# Side-chain recognition between a minibinder and an inorganic diphosphatase

The target is an inorganic diphosphatase from Spirochaetota.

Target sequence: MTLTVFVEAEAGSRDKGLYDESTLARKGTRRALVPYPYPYGFVLGTPGGDDGECLDCFVITHRRLFAGREYRVEPIGILEMNENGEQDWKLLARLPDEEVPLANPGSAVDALRQDLSAFIHKIFTAYPDVRIEIGSILPATKAEAIVSSRMEAGDSAR

Starting minibinder: MLFENPRFGSAEEVRKYYEKLRALYEEARRENPGDEEAEAEFIRFAFWLRLYEAYNREKLRKKKKQ

Predicted complex (target, then binder):
Amino acid sequence: MTLTVFVEAEAGSRDKGLYDESTLARKGTRRALVPYPYPYGFVLGTPGGDDGECLDCFVITHRRLFAGREYRVEPIGILEMNENGEQDWKLLARLPDEEVPLANPGSAVDALRQDLSAFIHKIFTAYPDVRIEIGSILPATKAEAIVSSRMEAGDSAR
Amino acid sequence: MLFENPRFGSAEEVRKYYEKLRALYEEARRENPGDEEAEAEFIRFAFWLRLYEAYNREKLRKKKKQ
């Protein structure tokens, strides 16, 4: 399965671009408390989430991906997460031409979950009334099923 | 920097190799003070090196069971 991710935040940057997810028009910038560990954005064509927004995605890479650009990616997993009891899962993806050392289960996936959890908890300290719950990283087959469900929900709403 | 995946004989060899790589990126950051891209590059590689270090330690554990 190949997807397109629109990058909102570059790895190593505290700046997250705010975009209209249907038009891709830039609406502003939010500054995070700590730098993003990986490129972060949303999957185009997935508007059927609980919050009505596209599926969020971390691209697991050491390469610089630029904010405001689109990249073809492949799902490698999905991070379970709830925000105030509402599902807010994060897709994990790779660049098609880059090997990512994530056997699942495995020590690398555990390290990734630990680093993403630390990042998410840190940036949410700015919002003390918000409760964050982070679960496990589910395998690529589950990630693909979630993405397909989100794309189908978007089509049905029209 | 090259992300070669050397063969390791022990967890100590894995730790020393990735500590050396991390130190090289940290030195490059320090040689370019105030350079936001050098800072971002260090951060990108620091997280990436954690994945590879963990991966290689796991491979050693699996080889010992075989």

All structures and binding effects described here were predicted by computation, not measured.

## 1. Position 48

Changing tryptophan 48 to asparagine, in the binder's second helix, left predicted affinity about level with the parent, the best design so far. The indole had packed against target Ile60, Thr61, His62, Glu98 and Val100. Asparagine kept the His62 contact and hydrogen-bonded to the Thr61 backbone, perhaps offsetting the smaller buried surface. The substitution was not kept.

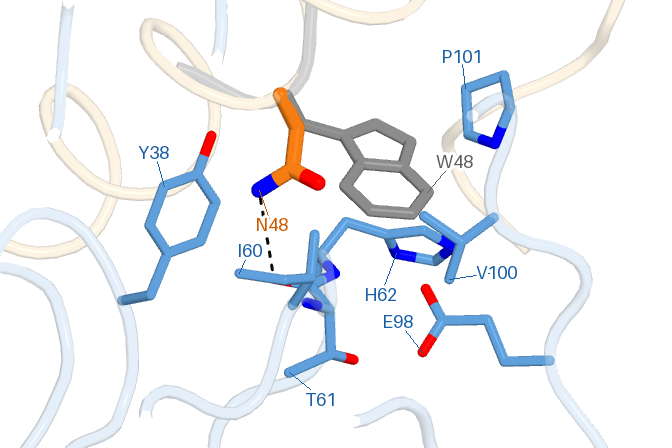
Tryptophan 48 (gray) to asparagine (orange), with target residues in blue, including Thr61, His62 and Val100. Each close-up shows one of several predicted models, with close polar atoms joined by dashes; the text counts only contacts that most of the models share.

## 2. Position 61

Substituting arginine 61 to glutamate also made little predicted difference, and the parent stayed. Both this position and binder Glu58 lost their hydrogen bonds to target Ser107, suggesting that those bonds contributed little.

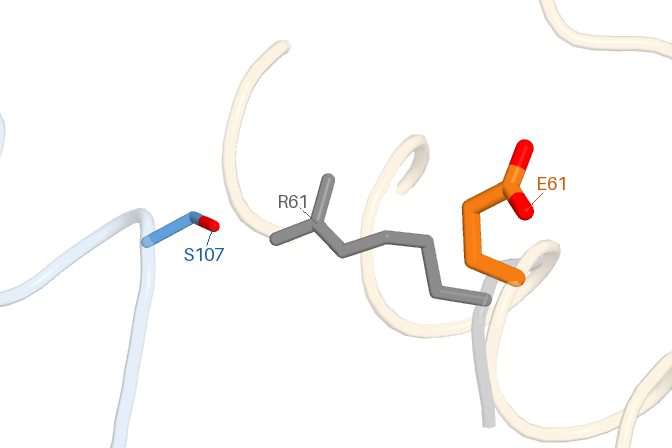
Arginine 61 to glutamate, with target Ser107.

## 3. Positions 44 and 55

Arginine 44 to tyrosine with tyrosine 55 to phenylalanine was predicted to impair binding severely, and both were discarded. Arg44 had lain against target Ala11 and Arg64 and hydrogen-bonded to the His62 backbone, while Tyr55 rested on target Pro101. The variant could not be placed reliably, leaving the cause unresolved.

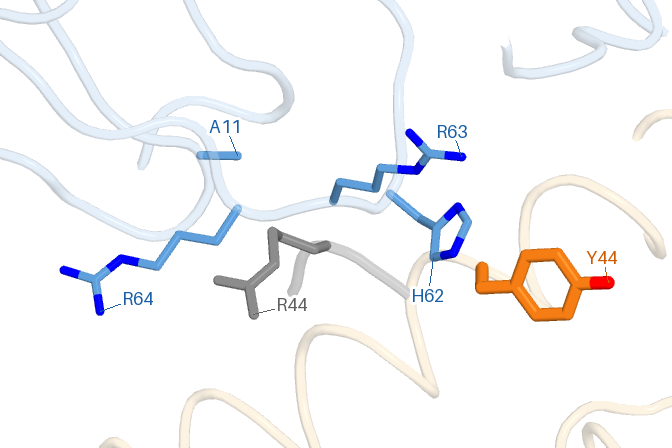
Arginine 44 to tyrosine, laid onto the parent's pose, near target Ala11, His62 and Arg64.

## 4. Positions 54 and 58

A variant combining alanine 54 to serine and glutamate 58 to lysine was predicted to bind more weakly and was dropped. Ser54 added a backbone hydrogen bond to target Ser107 and contact with Ala108. Lys58 only grazed target Gly106 and Ser107, where glutamate had accepted a hydrogen bond. Either substitution could have been responsible.

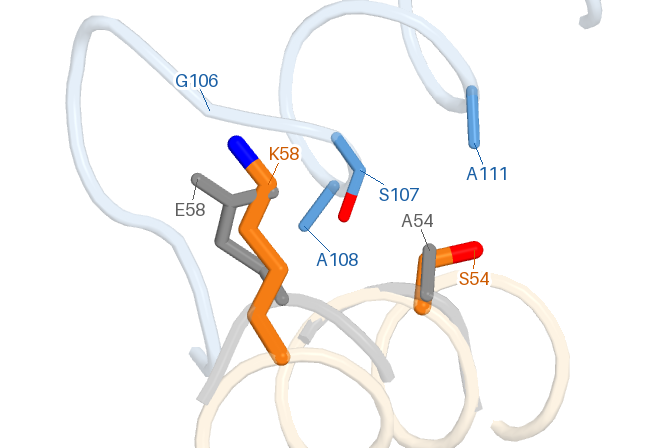
Alanine 54 to serine and glutamate 58 to lysine, with target Gly106, Ser107 and Ala108.

## 5. Position 51

Shortening leucine 51 to valine lowered predicted affinity, so leucine stayed. It had packed between target Leu102 and Leu112, whereas valine touched Ala108 and Leu112. This hydrophobic patch probably needed the longer reach, although binder Arg44 also lost its bond to the target's His62 backbone.

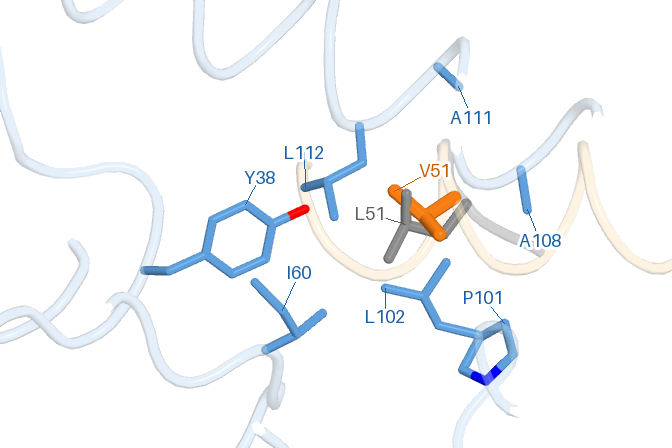
Leucine 51 to valine, among target Leu102, Ala108 and Leu112.

## 6. Positions 37 and 48

Together, glutamate 37 to aspartate and tryptophan 48 to tyrosine were expected to hurt, and the pair was rejected. The shorter acid lost the salt bridge to target Arg64. Tyrosine gave up target Val100 but still packed on Ile60, Thr61 and His62, adding hydrogen bonds to Glu98 and the Glu99 backbone. Their effects could not be separated.

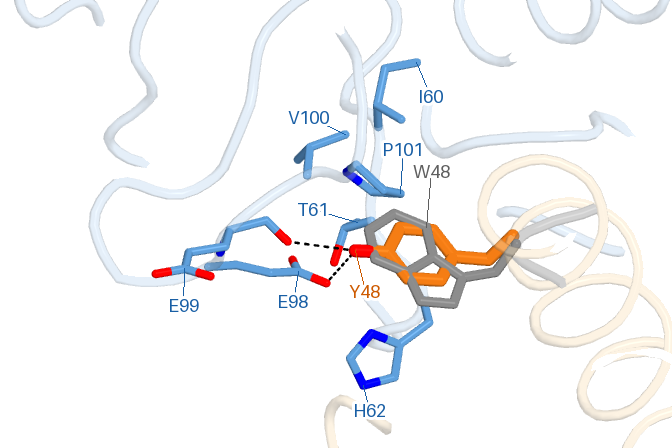
Tryptophan 48 to tyrosine, with target His62, Glu98, Glu99 and Val100.

## 7. Position 58

With glutamate 58 to leucine, predicted affinity was lower, and the parent was retained. Leucine exchanged the hydrogen bond to target Ser107 for packing on Pro105. Binder Phe3 and Arg44 also lost interactions with target His62, so the cost may have extended beyond this site.

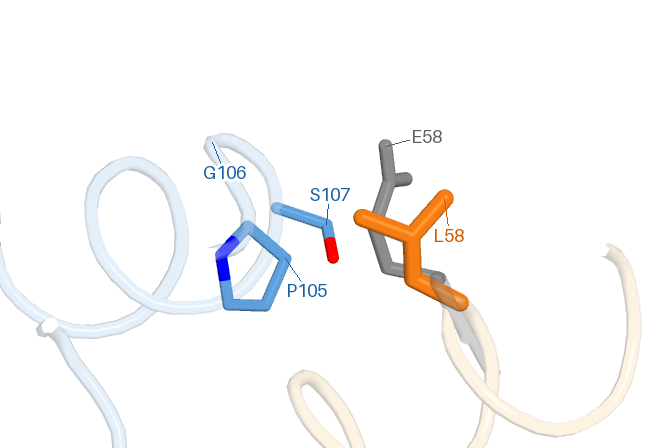
Glutamate 58 to leucine, beside target Pro105, Gly106 and Ser107.

## 8. Position 37

Glutamate 37 to proline was predicted to impair binding and was set aside. The salt bridge to target Arg64 disappeared, as it had with aspartate, and a new one between binder Glu36 and target Arg31 apparently did not compensate. Proline, lacking a backbone NH, may also have disturbed the helix.

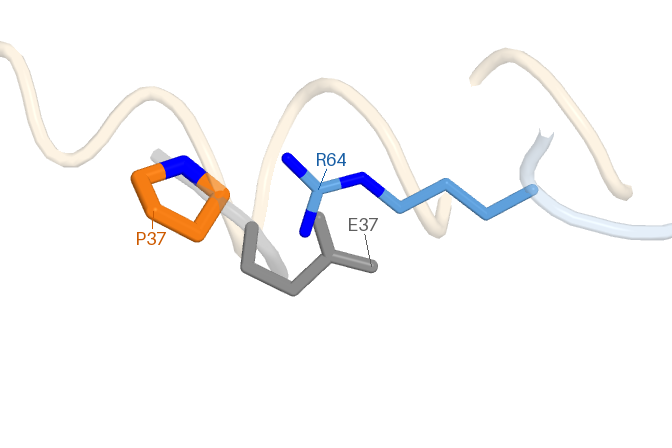
Glutamate 37 to proline, with target Arg64.

## 9. Positions 48 and 56

Pairing tryptophan 48 to tyrosine with asparagine 56 to leucine was predicted to improve binding, and this variant became the parent. Tyr48 packed on target Thr61, His62 and Pro101 and hydrogen-bonded to the Glu99 backbone. Elsewhere, binder Glu39 gained a salt bridge to target Arg14.

Position 56 had no stable target contact before or after, though leucine generally favors a helix more than asparagine does. Neither substitution was tested alone, so neither could claim the gain.

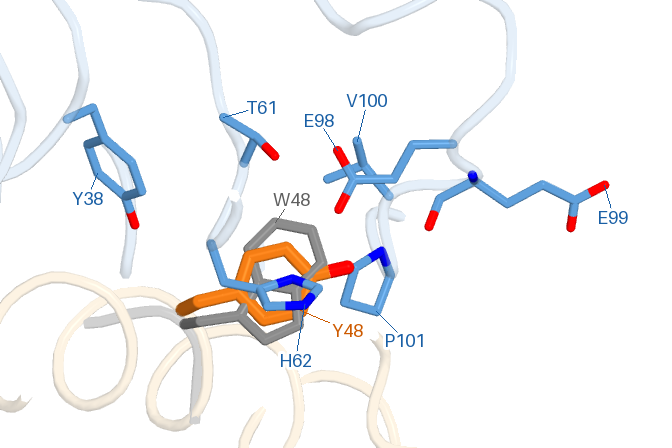
Tryptophan 48 to tyrosine, with target Thr61, His62, Glu99 and Pro101.

## 10. Positions 39 and 58

Predicted affinity fell sharply when glutamate 39 to aspartate accompanied glutamate 58 to leucine, and neither was kept. Asp39 lost the salt bridge to target Arg14, plausibly for lack of reach. Leu58 packed on target Pro105, Gly106 and Ser107 but lacked glutamate's hydrogen bond to the Ser107 backbone.

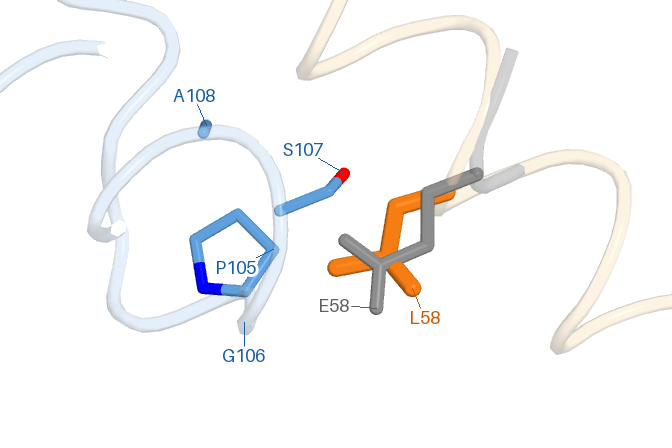
Glutamate 58 to leucine, with target Pro105, Gly106 and Ser107.

## 11. Positions 47 and 55

Phenylalanine 47 to glutamate with tyrosine 55 to phenylalanine was expected to hurt greatly and was rejected. No trustworthy arrangement of the complex emerged. Phe47 had packed on target Pro37, Tyr38 and Asp115, where a carboxylate would plausibly sacrifice burial and meet repulsion. However, Tyr55, which lay on target Pro101 and Leu102, lost its hydroxyl both here and in variant 3, so that change remained suspect too.

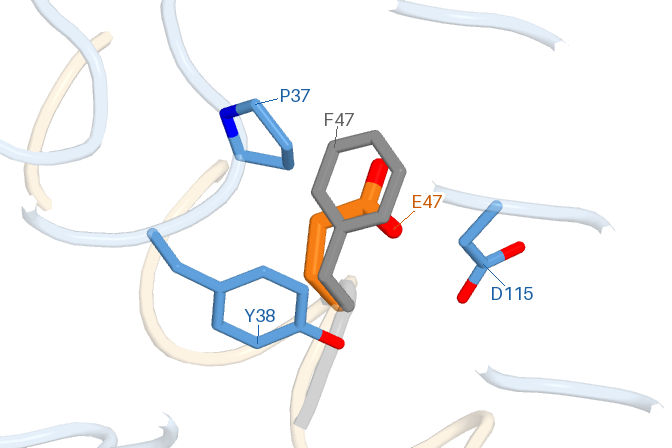
Phenylalanine 47 to glutamate, near target Pro37, Tyr38 and Asp115.

## 12. Positions 36 and 50

The variant carrying glutamate 36 to tyrosine and arginine 50 to tyrosine was predicted to bind far more weakly, leaving the parent in place. Glu36 had paired with target Arg31, and Arg50 with target Asp115 while hydrogen-bonding to Gln114. Neutral rings cannot form those salt bridges, a likely explanation, although the variant's placement was too uncertain to confirm it.

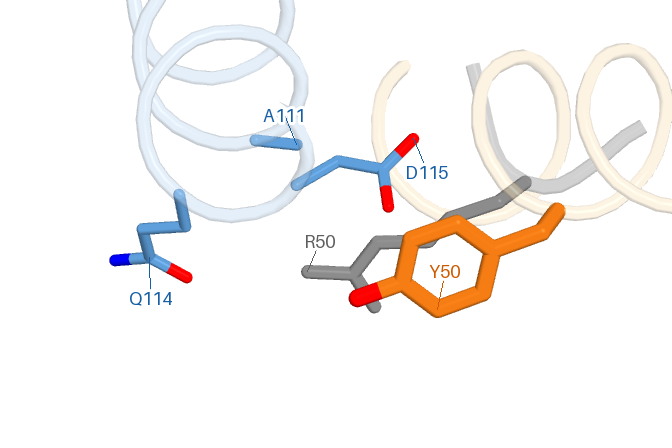
Arginine 50 to tyrosine, near target Ala111, Gln114 and Asp115.

## 13. Position 36

Changing glutamate 36 to arginine gave lower predicted affinity and was not adopted. The salt bridge with target Arg31 became a close approach of positive charges. Binder Glu39 also lost target Arg14, and binder Glu58 lost target Ser107, so repulsion may have been only part of the cost.

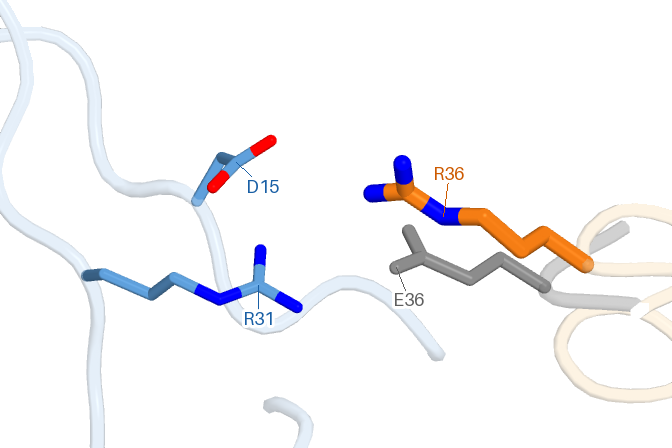
Glutamate 36 to arginine, with target Asp15 and Arg31.

## 14. Position 58

Glutamate 58 to leucine, alone on this parent, was again predicted to impair binding and was dropped. Leucine merely brushed target Gly106 and Ser107, without the hydrogen bond to the Ser107 backbone. Binder Ala54 lost Ser107 too, and binder Glu37 its salt bridge to target Arg64, suggesting a wider loosening.

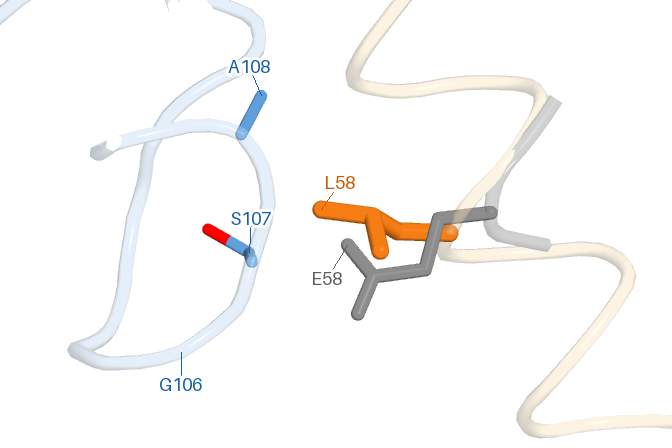
Glutamate 58 to leucine, with target Gly106, Ser107 and Ala108.

## 15. Position 5

Asparagine 5 to leucine, in the binder's N-terminal loop, raised predicted affinity and gave a new parent. Asparagine had only skimmed target His62 and Glu98. Leucine packed on His62 and hydrogen-bonded to it through its own backbone, while binder Glu4 and Pro6 relinquished their contacts there. A nonpolar side chain probably seated the loop better against the histidine.

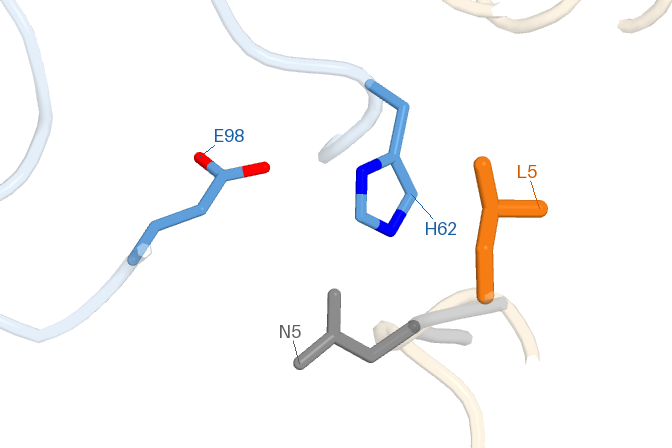
Asparagine 5 to leucine, with target His62 and Glu98.

## 16. Positions 36 and 40

Glutamate 36 to arginine combined with alanine 40 to methionine left predicted binding essentially unchanged, and neither was carried forward. Arg36 again faced the like charge of target Arg31, while methionine extended alanine's contact with target Gly12 to Ser13. The added packing may have offset the repulsion, but the parent had also changed since variant 13.

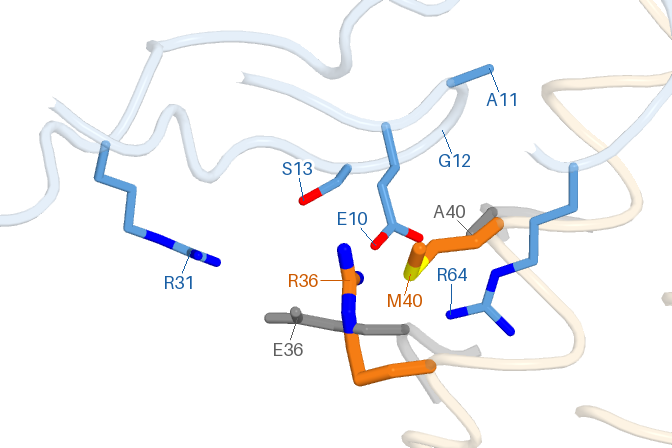
Alanine 40 to methionine and glutamate 36 to arginine, with target Gly12, Ser13 and Arg31.

## 17. Positions 32 and 40

Asparagine 32 to histidine with alanine 40 to methionine was expected neither to help nor to hurt, so the parent stood. Binder loop position 32 engaged the target in neither form. Met40 again reached target Gly12 and Ser13, without evident benefit.

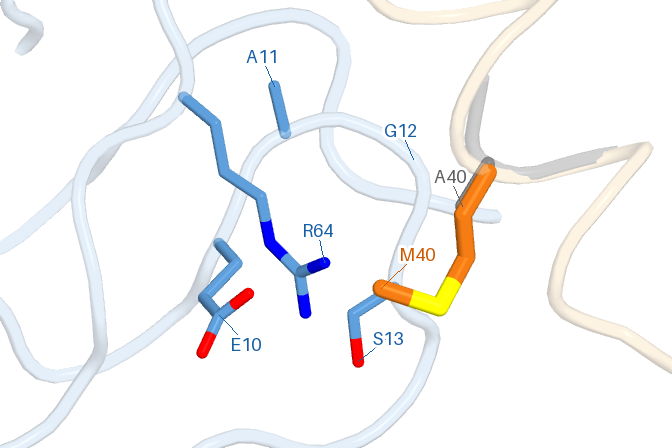
Alanine 40 to methionine, with target Gly12 and Ser13.

## What the predictions favor

The best design carried asparagine 5 to leucine, tryptophan 48 to tyrosine and asparagine 56 to leucine. It was predicted to bind more tightly than the starting design, with a confidently modelled interface.

Final minibinder: MLFELPRFGSAEEVRKYYEKLRALYEEARRENPGDEEAEAEFIRFAFYLRLYEAYLREKLRKKKKQ

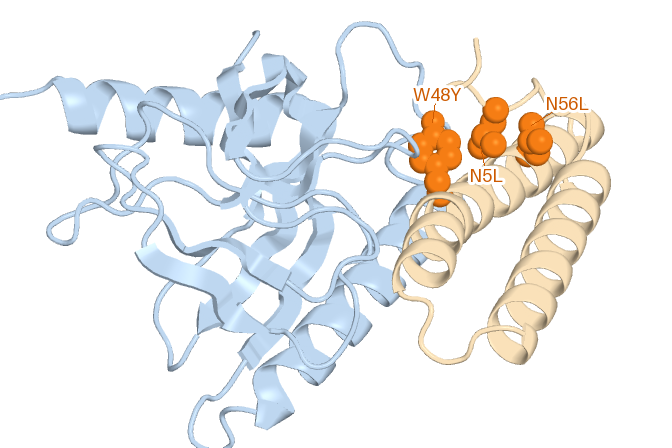
The final complex, with the target pale blue, the binder pale orange and the side chains that differ from the start as orange spheres.

The predictions favored a largely nonpolar center on the binder's second helix: aromatic Phe47 against target Pro37 and Tyr38, full-length Leu51 against Leu102 and Leu112, and Tyr55 over Pro101. Target His62 was enclosed by binder Leu5, Arg44, Phe45 and Tyr48. Leucine 5 was the only gain traced to a single substitution, while tyrosine 48 was favored only alongside leucine 56.

Around this center, the models favored long, complementary charges: binder Glu36 for target Arg31, Glu39 for Arg14 and Arg50 for Asp115. Glutamate was also preferred at binder position 37, although its bridge to target Arg64 did not persist, and at 58, beside target Ser107.

The predictions argued against valine at 51, proline at 37, leucine at 58 and, depending on context, arginine at 36. Shortened acids at 37 or 39, lysine at 58, glutamate at 47, tyrosine at 36, 44 or 50, serine at 54 and phenylalanine at 55 also warranted caution, but were tested only in pairs.